Scientist: The target is UPF0102 protein AAW31_03740, or possibly one domain of it: MKGSDAEHLAALFLQRQHLVLLEKNYRCRFGEIDLIMQEGTSLVFVEVRMRSNNYFGGAAASITTSKQRKLIRAARHYLSRLYTTPPCRFDAVLLTGHHDPEIEWIRDAFGE

The starting binder is a nanobody, numbered sequentially along its chain: EVQLVESGGGLVQAGGSLRLSCVASGIISSDNPLAWYRQPPGNERDWVATIHGSGIFYADSVKGRFTVSRDNAKNTLYLQMNSLEPEDTATYYCWDFFRGIWGQGTLVTVSS

Predicted structure:
């Protein structure tokens, strides 16, 4: 499964959960954000991850501290046109498998 | 300190139209996600529409009847409401995602 396919599936899944997709693949010099969503009055920055169906012992948190920092910096850049005090959070969507992937949505996967 | 002020509400017969305004006391940019919400009497605040960059997103219940636009020179967000129905009766609020602030609301009453 390609990364663009995973992001597409994640977006569809979250839209079925009544989130609004505002932007995909936001990029800046600090990093990138896979999906920017709206839930209620909150902005939701989403990291999409894939893992194989051969993974044993479950995944430790698959988003490293370095990746988390890059996501936070990219989100701050996205928000930097104004002082960044809005309601927002960082979620993760984990897709496991190839053909009909299992989807795990982790709300508030990490903070600043 | 930025404030949002809604106006243009009033009493209108079913099938009628109203145009709501939300004036910001500070600068709003085209990249700032701004939204309209409404709170029907005795109910929770519901999302109506969001504008973010060139993207405009509507709740299913208002698609085709409501139109959002903005005038960045005047720091104003608009909601054009056509073909109003009694279930559109609510206090309408604007929401600034980046600042995390609401306006005070403007009441729209649609009579049958």

Colleague: Every structure and binding outcome here is a prediction from modeling, not a measurement.

Scientist: Does Thr50Ile strengthen the nanobody's binding to the target?

Colleague: No, predicted binding is weaker than for the starting design, our reference. Thr50 in CDR2 hydrogen-bonds to target Gln38. Isoleucine has no hydroxyl to make that bond, which may explain the drop, though the variant's pose is uncertain.

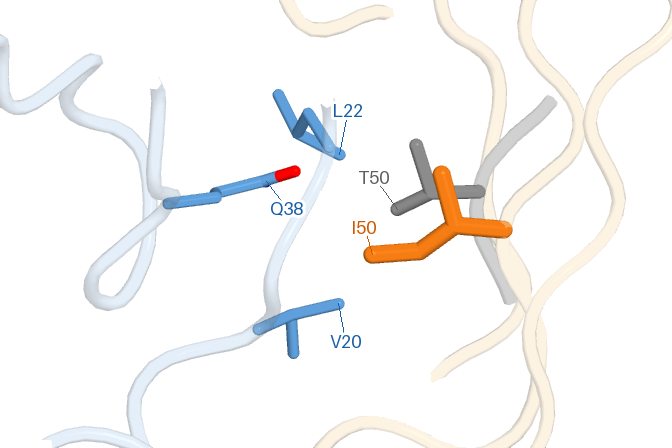
Thr50Ile beside target Val20, Leu22 and Gln38, with the old side chain gray, the new one orange and target residues blue. Dashes in these pictures mark polar contacts in a single prediction; the text goes by what most predictions agree on, which may be fewer bonds.

Scientist: How does Asp31Gln + Trp95Phe + Arg99Ile fare against the reference?

Colleague: About equally in the prediction, so the reference stays. Asp31 in CDR1 forms a salt bridge with target Arg81. In CDR3, Trp95 packs against target Thr41 and hydrogen-bonds to its backbone, while Arg99 has no steady partner. The changes remove a charge pairing and a ring donor, and without a reliable pose the tie is unexplained.

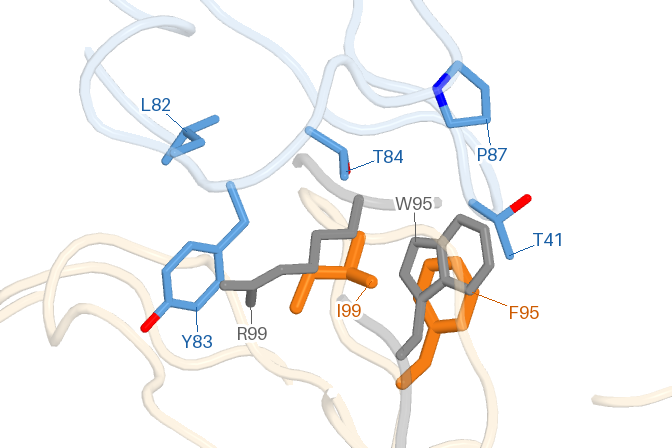
Arg99Ile and Trp95Phe with target Thr41, Leu82, Tyr83, Thr84 and Pro87.

Scientist: Is Ile27Val + Phe57Arg + Phe98Leu better, worse or the same?

Colleague: Worse, as modeled, with no dependable pose. Ile27 in CDR1 makes no lasting contact. Phe57 in CDR2 covers target Val20 and Leu22, and Phe98 in CDR3 lies against target Leu43, Tyr78, Leu79 and Leu82. Arginine plausibly suits Phe57's hydrophobic patch poorly, but no change can be singled out.

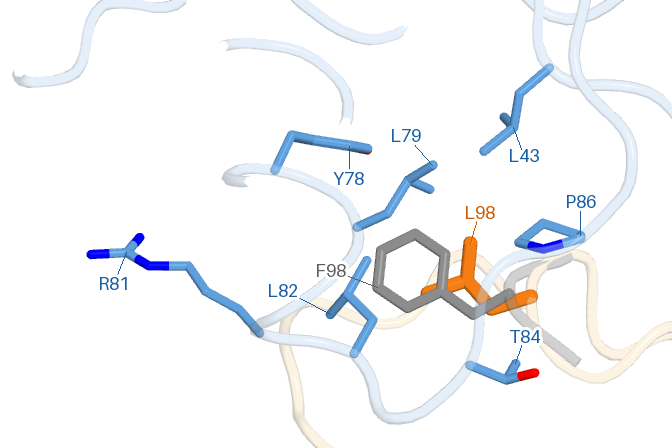
Phe98Leu among target Leu43, Tyr78, Leu79 and Leu82.

Scientist: Does Arg99Thr strengthen binding?

Colleague: No, binding is predicted to weaken. Arg99 has no steady target contact in the reference and the variant cannot be placed reliably, so the contacts offer no explanation.

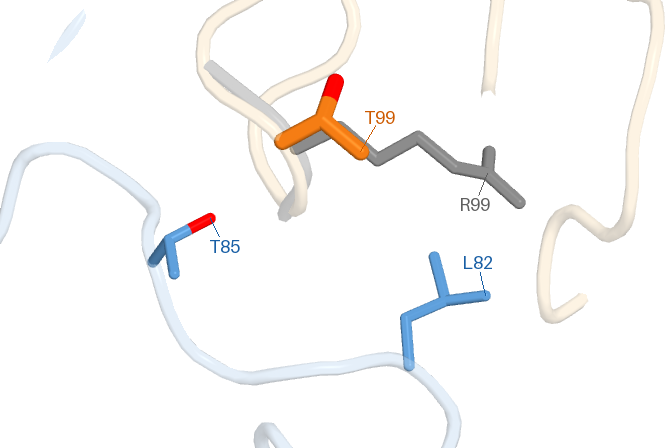
Arg99Thr laid onto the reference pose, near target Leu82 and Thr85.

Scientist: How does Phe97Tyr fare?

Colleague: It is expected to fare worse. Phe97 in CDR3 nestles against target Gln38, Thr41 and Leu43. The added hydroxyl may lack room or a partner there, though the pose is too uncertain to tell.

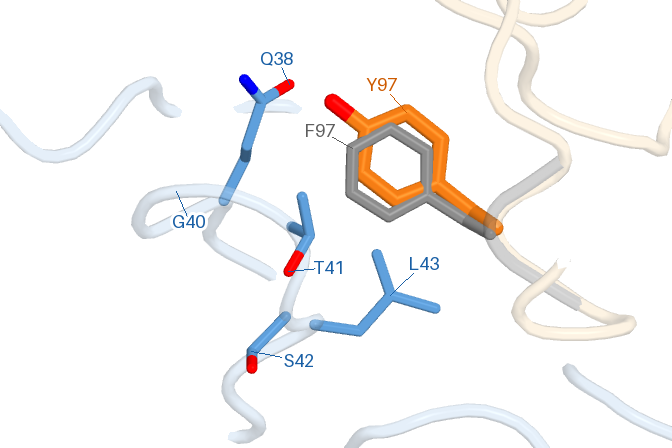
Phe97Tyr laid onto the reference pose, beside target Gln38, Thr41 and Leu43.

Scientist: Is Phe97Leu better, worse or the same?

Colleague: Worse, by the prediction, and the pose is again unresolved. Leucine stays hydrophobic but gives up the broad, flat ring. Together with the tyrosine result, this suggests that the site prefers phenylalanine's particular shape.

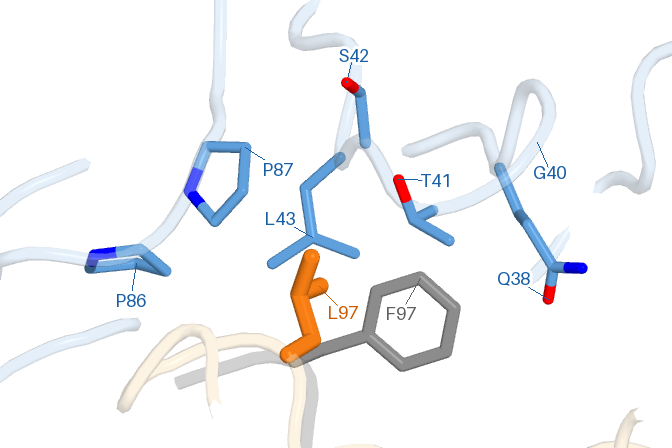
Phe97Leu laid onto the reference pose, near target Gln38, Thr41, Leu43 and Pro86.

Scientist: Does Gly100Tyr improve binding?

Colleague: No, modeled binding gets weaker. Gly100 in CDR3 has no regular target partner. A bulky ring might be hard to accommodate here, but there is no trustworthy pose to show it.

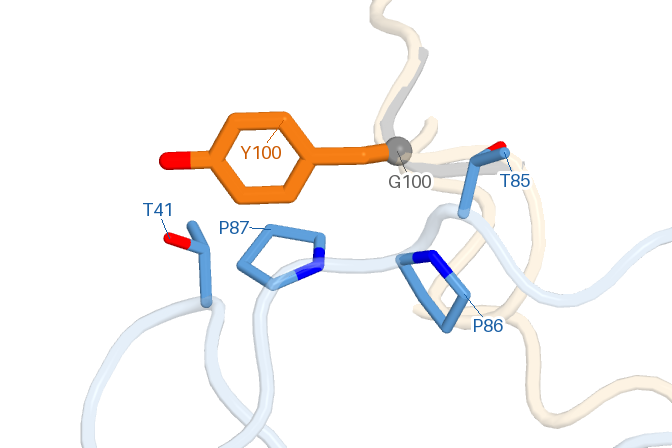
Gly100Tyr laid onto the reference pose, near target Thr41, Thr85, Pro86 and Pro87.

Scientist: How does Ile27Val + Gly53Arg + Phe98Ser compare with the reference?

Colleague: It fares far better in the prediction and becomes the reference. Positions 27 and 53 previously had no steady contacts. Now Val27's backbone hydrogen-bonds to target Tyr83, and Arg53 in CDR2 forms a salt bridge with target Glu23, despite lying near the target's positive Arg81. Ser98 gives up most of phenylalanine's hydrophobic contacts, but rests against target Leu82 and Tyr83 and makes backbone hydrogen bonds with target Thr84.

Elsewhere, binder Ser54 gains a hydrogen bond to the target's Leu22 backbone, while Trp95 loses its bond to target Thr41. A small residue at 98 may let CDR3 settle against the target's loop, but this variant cannot divide the credit.

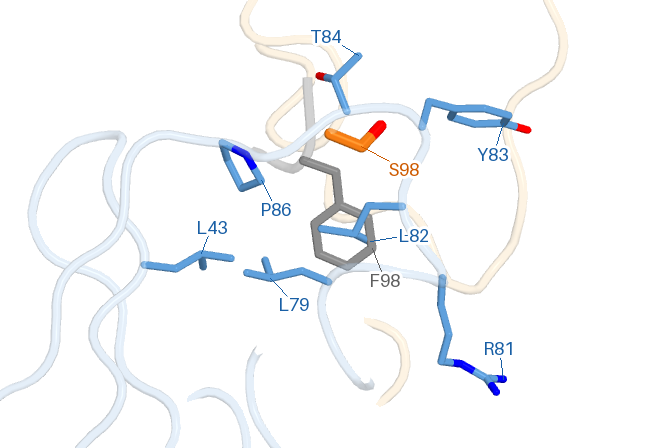
Phe98Ser with target Leu43, Leu79, Leu82, Tyr83 and Thr84.

Scientist: Is Ser54Phe better, worse or the same?

Colleague: Far worse, as computed, with no convincing pose. Ser54 in CDR2 supplies that hydrogen bond to the target's Leu22 backbone. Phenylalanine replaces the hydroxyl with a large ring, probably a poor match for such a close polar contact.

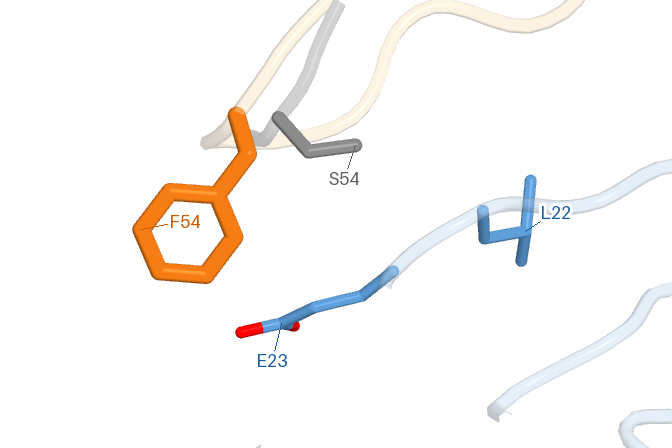
Ser54Phe beside target Leu22 and Glu23.

Scientist: Does Arg53Ser + Gly55Phe + Ser98Trp strengthen binding?

Colleague: No, predicted binding falls sharply and the pose becomes unreliable. Ser53 cannot keep the salt bridge to target Glu23. Phe55 adds bulk at a CDR2 position without steady contacts, and Trp98 puts a large ring where serine sits close to target Leu82, Tyr83 and Thr84. Any of these could contribute.

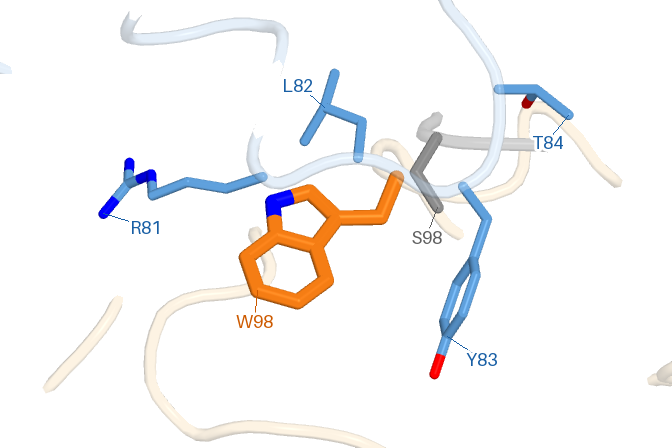
Ser98Trp near target Arg81, Leu82, Tyr83 and Thr84.

Scientist: How does His52Ile fare?

Colleague: Far worse, according to the model. His52 in CDR2 both packs against target Leu22 and hydrogen-bonds to Tyr78 on a target helix. Isoleucine could offer packing but no side-chain hydrogen bond. The polar ring therefore seems important, although the variant has no clear pose.

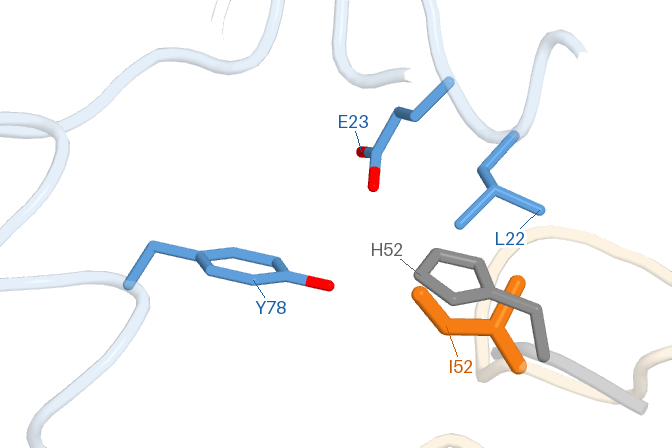
His52Ile with target Leu22, Glu23 and Tyr78.

Scientist: On this reference, is Phe97Leu better, worse or the same?

Colleague: Worse again in the prediction. Leu97 still touches target Gln38 and Leu43, but trades target Thr41 for Pro86. Binder Tyr37 also loses its packing against Thr41, and Ser98 loses its backbone-to-backbone bond with target Thr84. A new hydrogen bond from binder Ser29's backbone to target Tyr83 apparently does not compensate. The ring may help seat the binder around the target's Thr41.

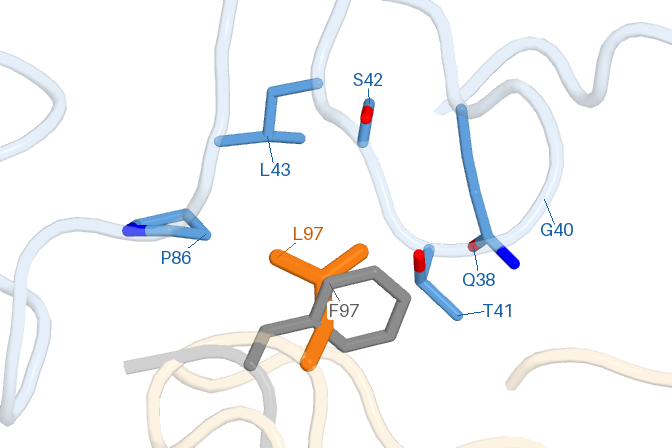
Phe97Leu among target Gln38, Thr41, Leu43 and Pro86.

Scientist: Does Ser29Pro strengthen binding?

Colleague: Yes, it is predicted to, and this becomes the reference. Ser29 in CDR1 only grazes target Tyr83, whereas proline packs against it. Proline's ring offers a nonpolar surface for the aromatic side chain and may also stiffen the loop. Binder Asn32 gains a hydrogen bond to Tyr83's backbone, His52 adds contact with target Glu23, and Phe97 reaches target Ser42. Ser98's backbone-to-backbone bond with target Thr84 is lost here too, so that bond seems dispensable.

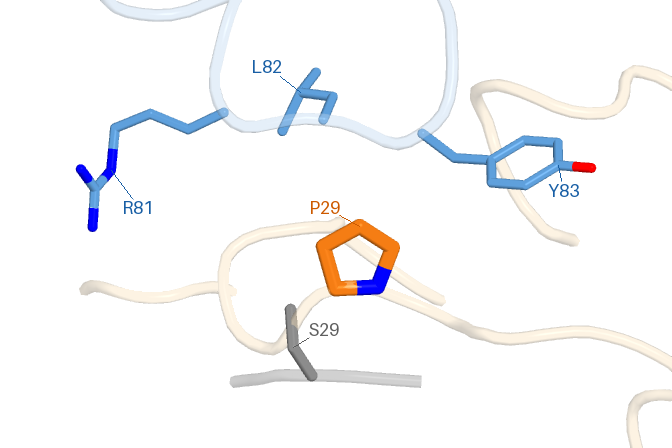
Ser29Pro beside target Arg81, Leu82 and Tyr83.

Scientist: How does Gly100Gln fare against that?

Colleague: It fares better in the model and is carried into the reference. Where glycine has no steady contact, glutamine brushes target Thr41, Pro86 and Pro87. Its flexible polar side chain may suit this edge better than tyrosine, although that change is on an earlier background. Such light contacts do not fully explain the gain.

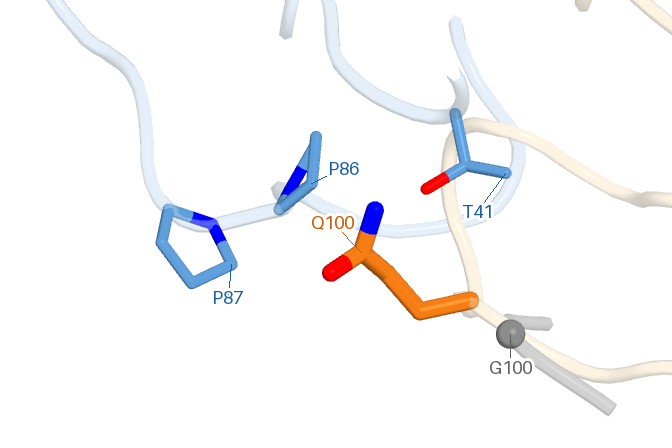
Gly100Gln near target Thr41, Pro86 and Pro87.

Scientist: Is the reversion Arg53Gly better, worse or the same?

Colleague: Far worse, as predicted. Arg53 pairs with target Glu23 and lies against target Tyr26, and glycine does neither. Binder Ser54 also loses its hold on target Leu22 and Glu23, and binder Val2 leaves target Tyr83, although His52 gains packing with target Tyr78. This single change shows that arginine matters in the model, perhaps by anchoring its CDR2 neighbors too.

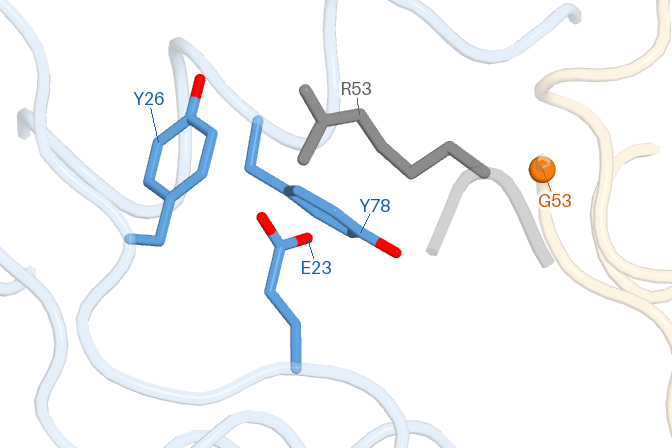
Arg53Gly with target Glu23, Tyr26 and Tyr78.

Scientist: Does Thr50Tyr + His52Trp + Arg53Thr improve binding?

Colleague: No, expected binding is much weaker, with no settled pose. Larger rings replace the binder residues that hydrogen-bond to target Gln38 and Tyr78, and threonine cannot form the salt bridge to target Glu23. Crowding and lost charge pairing are both plausible, but cannot be separated.

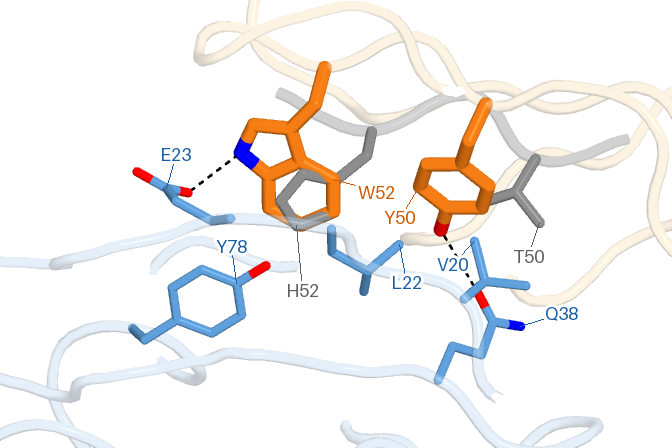
His52Trp and Thr50Tyr among target Val20, Leu22, Glu23, Gln38 and Tyr78.

Scientist: How does Pro33Trp + His52Val + Phe97Ser fare?

Colleague: Far worse in the prediction, and its placement is uncertain. Pro33 in CDR1 rests against target Leu82, where tryptophan may be too large. Valine cannot keep His52's bond to target Tyr78, and serine removes the ring that covers target Gln38, Thr41, Ser42 and Leu43. This fits the earlier losses at 52 and 97, so it says little about 33.

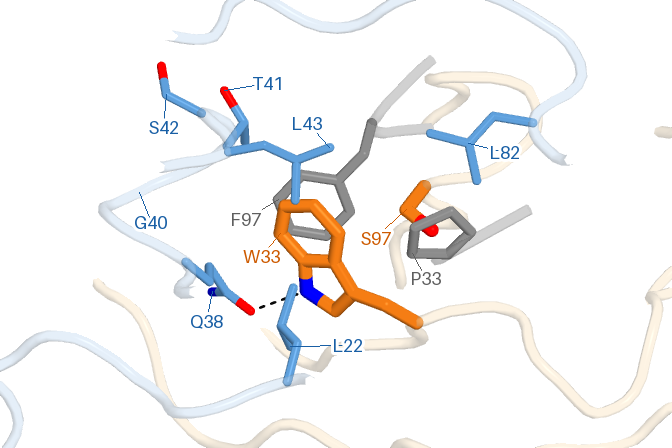
Pro33Trp and Phe97Ser with target Gln38, Thr41, Ser42, Leu43 and Leu82.

Scientist: Is Ile56Thr better, worse or the same?

Colleague: About the same, as modeled, so the reference keeps isoleucine. Neither residue at this CDR2 position makes steady contact with the target, which probably explains why added polarity matters so little.

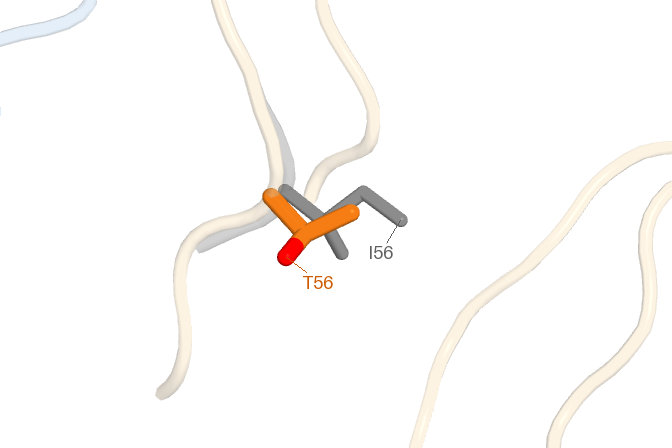
Ile56Thr, with no target residue close enough to be drawn.

Scientist: Does Arg53Gln strengthen binding?

Colleague: No, predicted binding is far weaker. Glutamine avoids the like-charge pairing with target Arg81 and hydrogen-bonds to it instead, but gives up target Glu23 and Tyr26. Binder Ser98 gains hydrogen bonds with target Tyr83 and Thr84, and Gln100 packs against target Pro86. Meanwhile, binder Val2 and Asn32 lose their contacts with Tyr83, and Tyr37 its packing against target Thr41. Arginine's salt bridge and reach appear to outweigh any nearby repulsion.

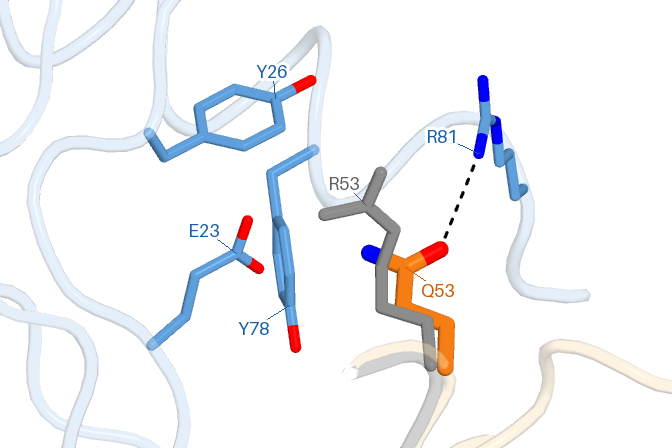
Arg53Gln among target Glu23, Tyr26, Tyr78 and Arg81.

Scientist: Which design is best overall?

Colleague: The one carrying Ile27Val + Ser29Pro + Gly53Arg + Phe98Ser + Gly100Gln. It is predicted to bind far better than the start, with a confidently modeled interface.

Its sequence is: EVQLVESGGGLVQAGGSLRLSCVASGVIPSDNPLAWYRQPPGNERDWVATIHRSGIFYADSVKGRFTVSRDNAKNTLYLQMNSLEPEDTATYYCWDFSRQIWGQGTLVTVSS

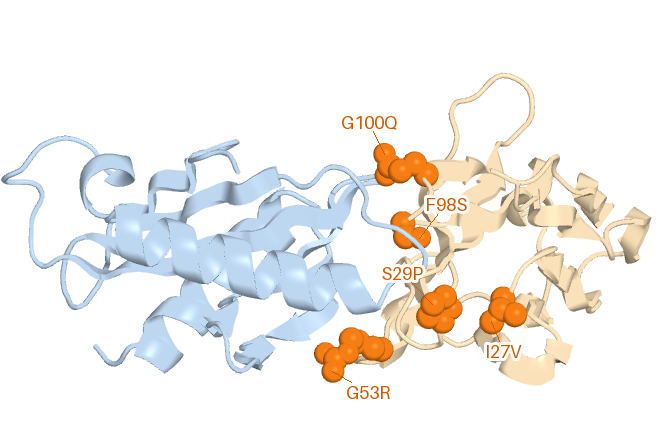
The whole final complex, with the target pale blue, the binder pale orange and the side chains that differ from the start as orange spheres.

Scientist: What does this target want from a binder?

Colleague: The predictions favor a precisely matched, polar CDR2: Arg53 for target Glu23 and Tyr26, a small hydroxyl at 54 for the target's Leu22 backbone, His52 for target Tyr78, and Thr50 for target Gln38. They favor phenylalanine at 97 against target Gln38, Thr41, Ser42 and Leu43. Along the target's Leu82 to Pro87 loop, they favor Pro29 and Gln100, along with a small Ser98, whose own contribution is never isolated.

In the final model, binder Trp47 and Phe57 also cover the patch around target Val20, while Tyr37, Trp95 and Trp102 surround target Thr41, and Asp31 pairs with target Arg81. None of those is tested alone.

The predictions argue against removing the positive charge at 53, putting hydrophobic side chains at 50, 52 or 54, reshaping the ring at 97, or placing tyrosine at 100.